Interviewer: An arginine on the target, a DUF2267 domain-containing protein from Actinomycetes, lies between two light-chain loops of an antibody Fv.

The target sequence is: MQYDEFITSVGARGVPREEADTLTHATLRVLAERLTGGEAHDLRAQLPGELQADLIPPTPEAEPFGPAEFAQRVARQAKTEEADARQGMVAVLATTQDAVEPGEFDDVLAQLGREYAELIGSAR

The starting antibody is: VH: QVQLVQSGAEVKKPGASVKVSCKAFGYTFTDHYIHWVRQAPGQGLEWVGWIDPDNGKTNYAQKFQGRVTMTRDTSISTAYMELSRLRSDDTAVYYCARSVKNPNDNIILNYWGQGTMVTVSS VL: DIQMTQSPSSVSASVGDRVTIACRASQSTDNDVNWYQQRPGKAPQLLIYADSVLLSGVPSRFSGSGSGTDFTLTINSLQPEDFATYYCQQSYGGTLTFGGGTKLEIK

Folding the sequences together gives this model.
Amino acid sequence: MQYDEFITSVGARGVPREEADTLTHATLRVLAERLTGGEAHDLRAQLPGELQADLIPPTPEAEPFGPAEFAQRVARQAKTEEADARQGMVAVLATTQDAVEPGEFDDVLAQLGREYAELIGSAR
Amino acid sequence: QVQLVQSGAEVKKPGASVKVSCKAFGYTFTDHYIHWVRQAPGQGLEWVGWIDPDNGKTNYAQKFQGRVTMTRDTSISTAYMELSRLRSDDTAVYYCARSVKNPNDNIILNYWGQGTMVTVSS
Amino acid sequence: DIQMTQSPSSVSASVGDRVTIACRASQSTDNDVNWYQQRPGKAPQLLIYADSVLLSGVPSRFSGSGSGTDFTLTINSLQPEDFATYYCQQSYGGTLTFGGGTKLEIK
Repeated sequence: MQYDEFITSVGARGVPREEADTLTHATLRVLAERLTGGEAHDLRAQLPGELQADLIPPTPEAEPFGPAEFAQRVARQAKTEEADARQGMVAVLATTQDAVEPGEFDDVLAQLGREYAELIGSAR
Repeated sequence: QVQLVQSGAEVKKPGASVKVSCKAFGYTFTDHYIHWVRQAPGQGLEWVGWIDPDNGKTNYAQKFQGRVTMTRDTSISTAYMELSRLRSDDTAVYYCARSVKNPNDNIILNYWGQGTMVTVSS
Repeated sequence: DIQMTQSPSSVSASVGDRVTIACRASQSTDNDVNWYQQRPGKAPQLLIYADSVLLSGVPSRFSGSGSGTDFTLTINSLQPEDFATYYCQQSYGGTLTFGGGTKLEIK
């Protein structure tokens, strides 16, 4: 999936086009904080080149925060309302699922757990 | 494509040791745990332990502590399980399986090897 | 350590039936429950993870649910290829525990 296609898909999930780029970058950066370094590495290899820098973990150890904290971190990075950040988060994670090999996203969901899986399933 | 390929069937006498191998394909070997799970004929699944291939750290089920040794060779992406002082009730199929390294203690065995039959008989 | 108690230990059902398999943990944890399918003569395969997420390629007739200590696997329209043994699994304190298994037989 190419970058423009990725952003278009995020927008198709209810994210205003003018916010889609910003929320995509912010969401993937927060995801890099949540995933182990090996999983972030495997995931970013399958994403458009313009997004791969976002999935470089800022620290060696992942932080196991839940969806509410995830959305708050996205809101702070994107400088948006938390409700918009939550919508963007869900749209971006669901688009990521479509963009990568199914087994790769199963590995991502295995780390994220049940609360994230329920959240992403509602965005289908 | 993620794949785990195990060594062939073994027949051993009581008191011997066995070493089973598990070669990993299709992913970065050091990024994920390797687990060992056994299944006696007609019985359920029994977890033996795991190894972190990156640093060689292991965690064994208490039942196997002192009899099992898990190792790996990262240059050939291969994990090993050695079980010593074999008894007839160690007769089982031994599976390797991969789990993601999870920051929150969840363990999910998402890819499995084909299994290695180990028969312990006089 | 936790113990996982599955019920029933076996069930016979007809094609098209709805089958529910239960799994009870000896204590509540924050960890997810996973389900595995083992066809005769084959290795186990992950079916459902994170309580309810179908692994890629698993038919939508499978579903998982539950919370606390009580979890279920449901097959909504049993097919002949669903003849297998099913295991629940949970981890706690760095160790991993399987349920005793449920053998599903097709009438």

How do they meet?

Designer: Every structure and binding outcome here is a computational estimate, with nothing measured. Numbering is sequential along the antibody's heavy chain (HC) and light chain (LC).

That arginine, target R114, rests against LC D32 and A50 and forms a salt bridge with LC D51. Nearby, a target helix presents two aspartates: D106 hydrogen-bonds to LC Y49 and S56, while D107 pairs with HC R98 and N110. The HC CDR3 loop covers target A110 and Q111.

Interviewer: What happens with HC P103D and LC S56D together?

Designer: The candidate ranks far worse than the parent, meaning the best design so far. HC P103 originally lies against target A62, P64 and Q111, and LC S56 hydrogen-bonds to target D106 and the P102 backbone. No reliable pose emerges afterward. An aspartate beside target D106 may be repelled, but neither substitution can be blamed alone.

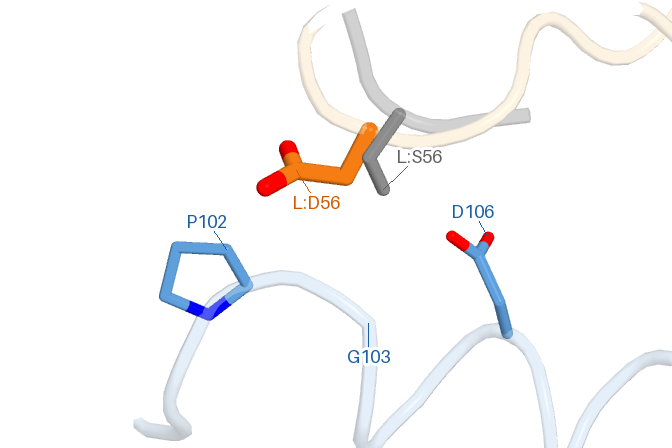
LC S56D, with the old side chain gray, the new one orange, and target P102, G103 and D106 blue. The close-ups each come from a single predicted structure, whose polar contacts are dashed; the discussion ignores those that don't recur across predictions.

Interviewer: And HC P103I?

Designer: It is predicted to be harmless, without improving on the parent, which stays. Isoleucine keeps target A62 and Q111 and trades P64 for R34, suggesting that another nonpolar side chain can serve here. Elsewhere, HC H32 gains a hydrogen bond to target D42, and LC D51 loses its packing against target R114.

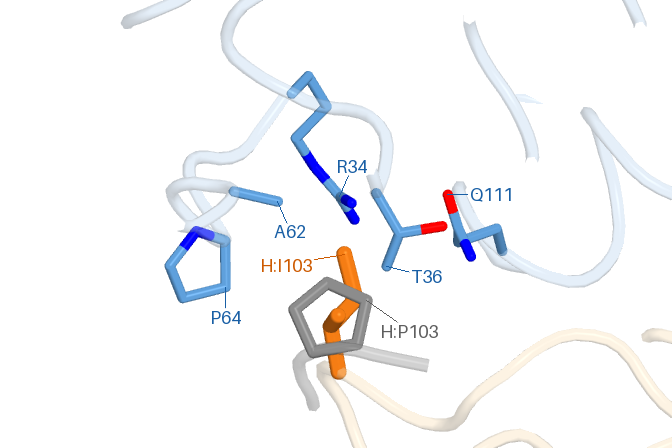
HC P103I with target R34, T36, A62, P64 and Q111.

Interviewer: What about HC R98L?

Designer: Computed binding goes down sharply. Leucine cannot replace this CDR3 arginine's salt bridge to target D107, and the antibody's placement becomes uncertain. That charge pair probably anchors the loop, and the arginine stays.

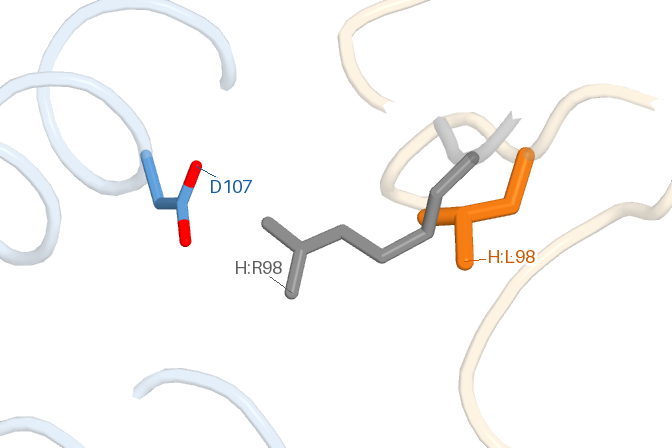
HC R98L with target D107.

Interviewer: How does HC V100P fare with LC V53I?

Designer: The modelled interaction gets much weaker, so both are dropped. In the parent, HC V100 nestles against target D107, A110 and Q111, while LC V53, in CDR2, only grazes target L109 and A117. With no trustworthy structure for the pair, the cause remains unresolved.

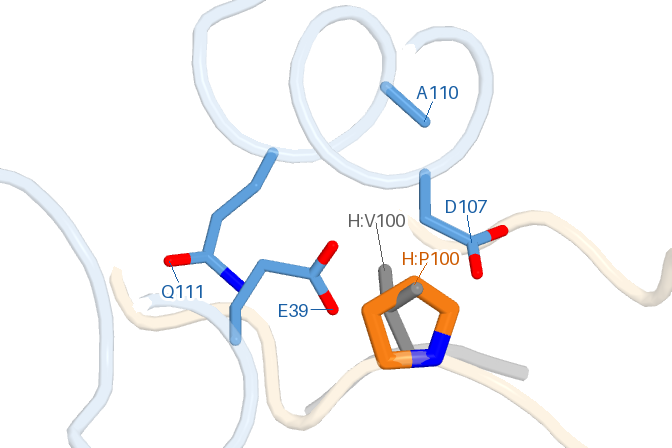
HC V100P with target E39, D107, A110 and Q111.

Interviewer: Suppose HC D31N comes with HC N104E.

Designer: The ranking hardly moves, and the parent stands. HC D31, in CDR1, touches target G38 and sits near the like charge of target D42. Asparagine removes that mismatch and hydrogen-bonds to D42 and the G38 backbone. In CDR3, HC E104 settles against target P64, where asparagine only brushed target R34, P64 and Q111. These seemingly better contacts do not explain the flat result.

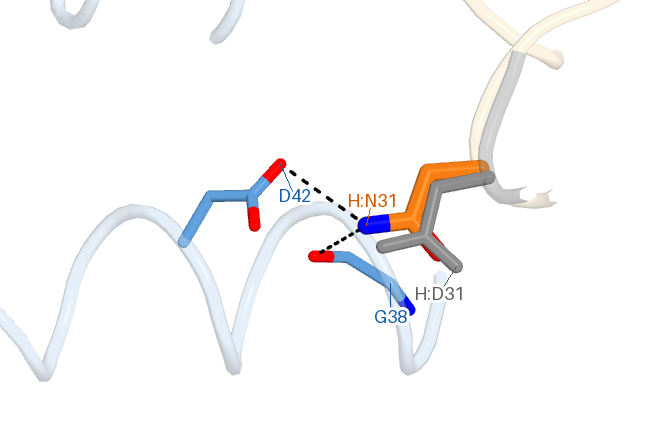
HC D31N with target G38 and D42.

Interviewer: What does LC A50W do?

Designer: It is predicted to be very harmful and is discarded. This CDR2 alanine sits directly against target R114, and tryptophan leaves no dependable pose. The likely reason is that its large rings lack room.

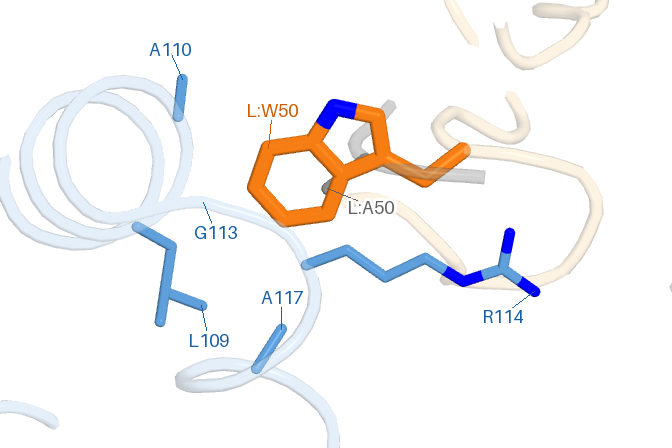
LC A50W with target L109, A110, G113, R114 and A117.

Interviewer: And HC I108V with LC L55K?

Designer: Computed binding goes up greatly, and this candidate becomes the parent. HC I108, in CDR3, leaned on target A110, and LC L55, in CDR2, on target D106. Both replacements only skim those partners, so the contacts do not account for the gain. Lysine might suit the acidic surroundings without a salt bridge, but neither substitution is isolated.

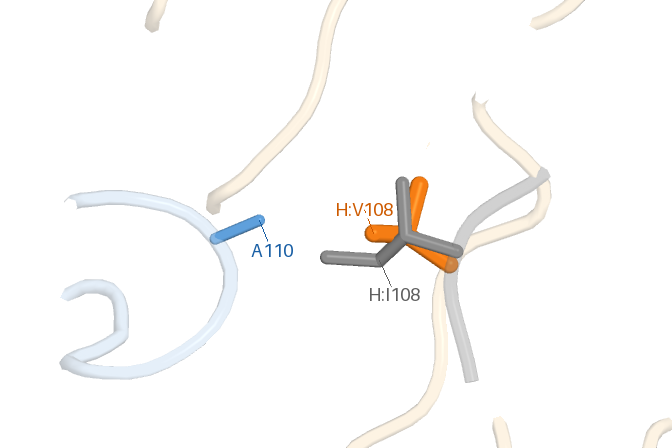
HC I108V with target A110.

Interviewer: What comes of HC N102L plus HC P103G?

Designer: That candidate ranks far worse and is set aside. In this parent, HC N102 hydrogen-bonds to the target Q111 backbone, and HC P103 meets target A62, P64 and Q111. The new arrangement cannot be predicted confidently. Leucine's side chain cannot hydrogen-bond, and glycine gives up proline's rigidity and contact surface, so either could contribute.

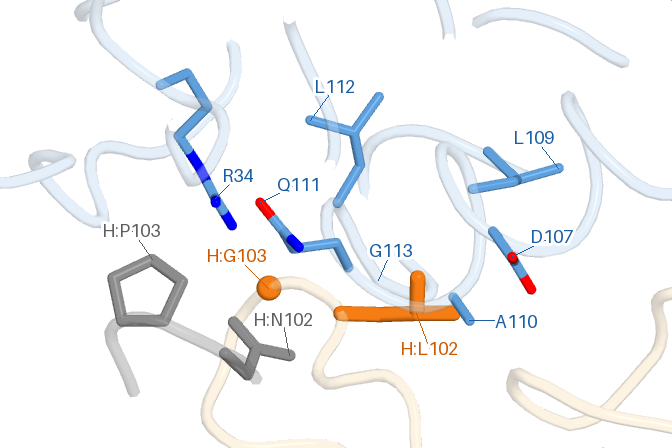
HC N102L and P103G laid onto the parent's pose, with target residues including R34, A110 and Q111.

Interviewer: How about HC T28N?

Designer: Computed binding is essentially unchanged, so threonine remains. Neither residue at this CDR1 position makes lasting contact with the target, which probably explains the indifference.

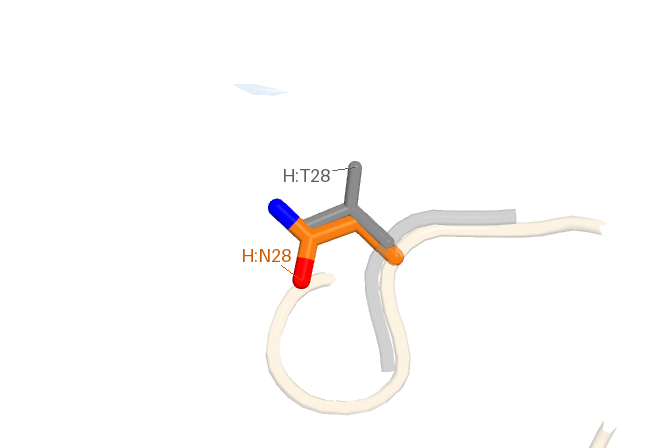
HC T28N, with no target residue near enough to draw.

Interviewer: What if HC V100P is paired with HC N102S?

Designer: The pair is predicted to be harmless, though it is not carried forward. Valine's packing on target D107, A110 and Q111 shrinks to a glancing contact with Q111. Serine loses the bond to the target Q111 backbone and just reaches target T36. The contacts leave this tolerance unexplained, but proline is evidently acceptable at HC 100 in some settings.

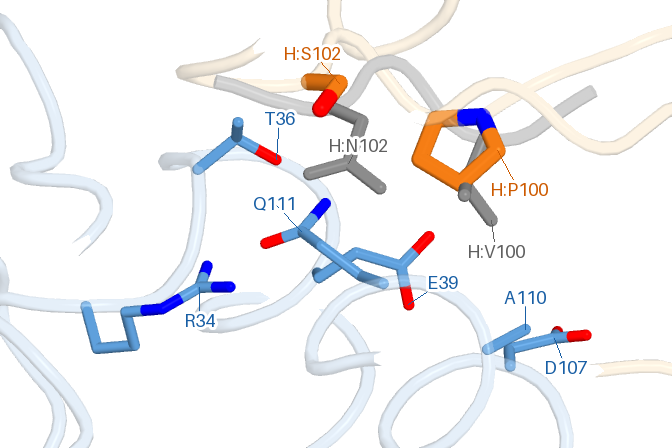
HC V100P and N102S with target R34, T36, E39, D107, A110 and Q111.

Interviewer: And LC S56R?

Designer: The modelled interaction gets far weaker, so serine stays. At this CDR2 position, arginine still touches target P102 and keeps the backbone hydrogen bond to target D106, but serine's side-chain bond to D106 disappears. A small, well-placed hydroxyl seems to matter more here than an opposite charge.

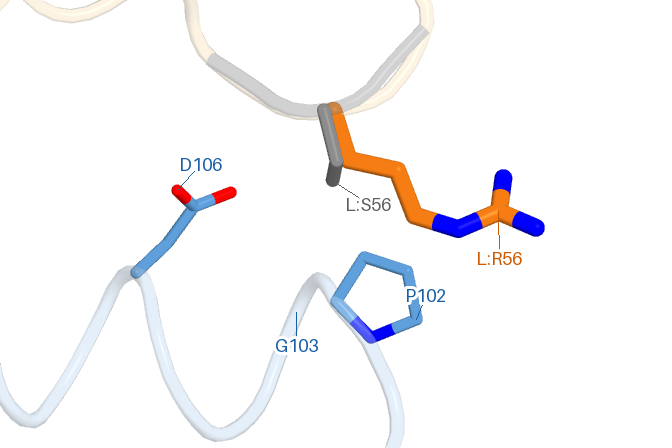
LC S56R with target P102, G103 and D106.

Interviewer: What is the effect of LC D32E?

Designer: It ranks better and joins the parent. Like aspartate, this CDR1 glutamate lies against target G113 and R114 and hydrogen-bonds to the R114 backbone. The differences are elsewhere. LC D30 replaces LC T29 in a backbone hydrogen bond to target R114, HC N102 moves its bond from the target Q111 backbone to that of A110, and HC P103 loses its packing on target Q111. The longer side chain may let the loops settle more favorably.

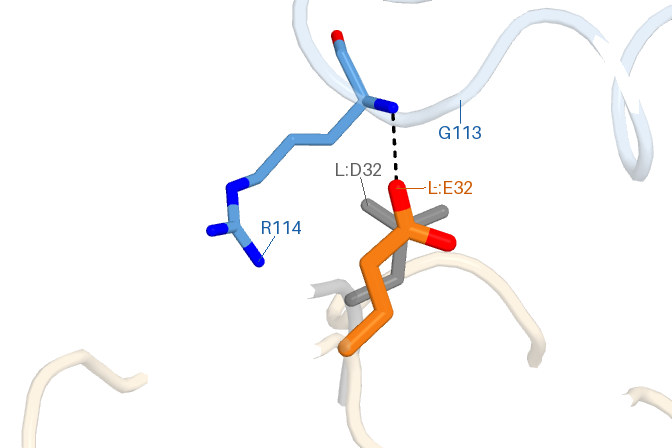
LC D32E with target G113 and R114.

Interviewer: How does HC T28N fare on this parent?

Designer: It ranks about level and is not kept. Threonine now faintly touches target D42, while asparagine has no consistent partner, so that touch appears to contribute little.

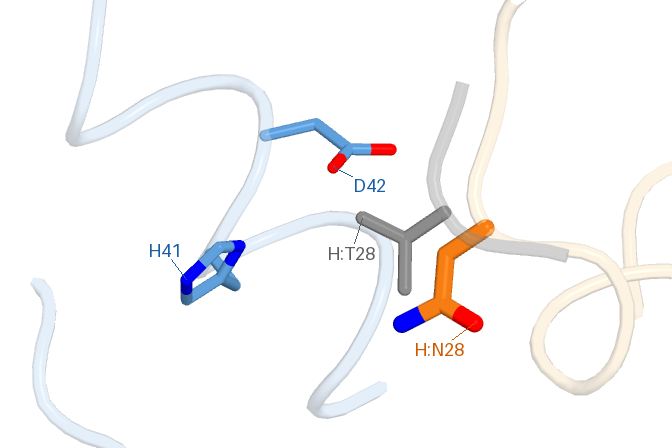
HC T28N with target H41 and D42.

Interviewer: And HC D31H?

Designer: It is predicted to be helpful and is kept. Histidine retains the contact with target G38, removes the negative charge near target D42, and hydrogen-bonds to D42 and the G38 backbone. It also presses against target H41 and D42, while HC P103 regains target Q111. Asparagine made the same hydrogen bonds without a gain, so the ring's packing may be the difference, although that candidate had another parent and a second substitution.

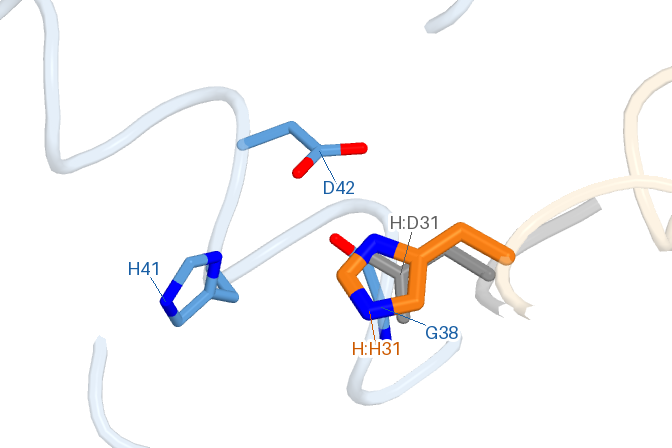
HC D31H with target G38, H41 and D42.

Interviewer: Which design ranks best overall?

Designer: The one carrying HC D31H, HC I108V, LC D32E and LC L55K. It ranks far better than the start, and its interface is confidently predicted.

Its sequence is: VH: QVQLVQSGAEVKKPGASVKVSCKAFGYTFTHHYIHWVRQAPGQGLEWVGWIDPDNGKTNYAQKFQGRVTMTRDTSISTAYMELSRLRSDDTAVYYCARSVKNPNDNIVLNYWGQGTMVTVSS VL: DIQMTQSPSSVSASVGDRVTIACRASQSTDNEVNWYQQRPGKAPQLLIYADSVLKSGVPSRFSGSGSGTDFTLTINSLQPEDFATYYCQQSYGGTLTFGGGTKLEIK

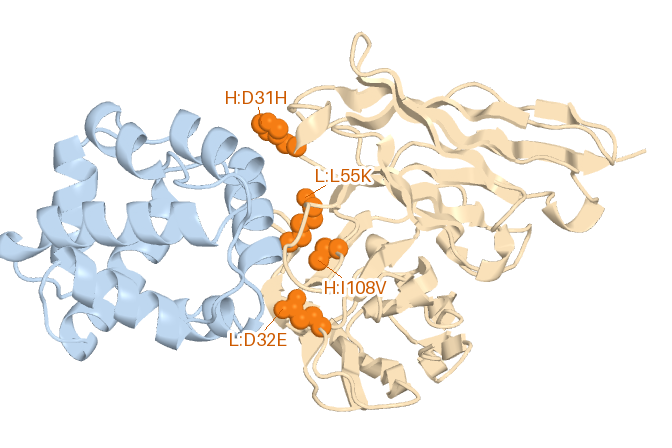
The whole final complex, with the target pale blue, the antibody pale orange, and side chains that differ from the start as orange spheres.

Interviewer: What does this target want from a binder?

Designer: The predictions favor precise polar partners for its helix aspartates: HC R98 and N110 for target D107, and the hydroxyls of LC Y49 and S56 for target D106. Around target R114, they favor acidic LC D30, E32 and D51, with a small residue at LC 50. Histidine suits HC 31, proline or isoleucine suits HC 103, and HC V108 and LC K55 are favored as a pair.

They argue against removing the HC R98 salt bridge, crowding LC 50, or putting a charged side chain at LC 56. Replacing HC N102 and P103 together with leucine and glycine is also disfavored, and extra hydrogen bonds alone do not guarantee stronger computed binding.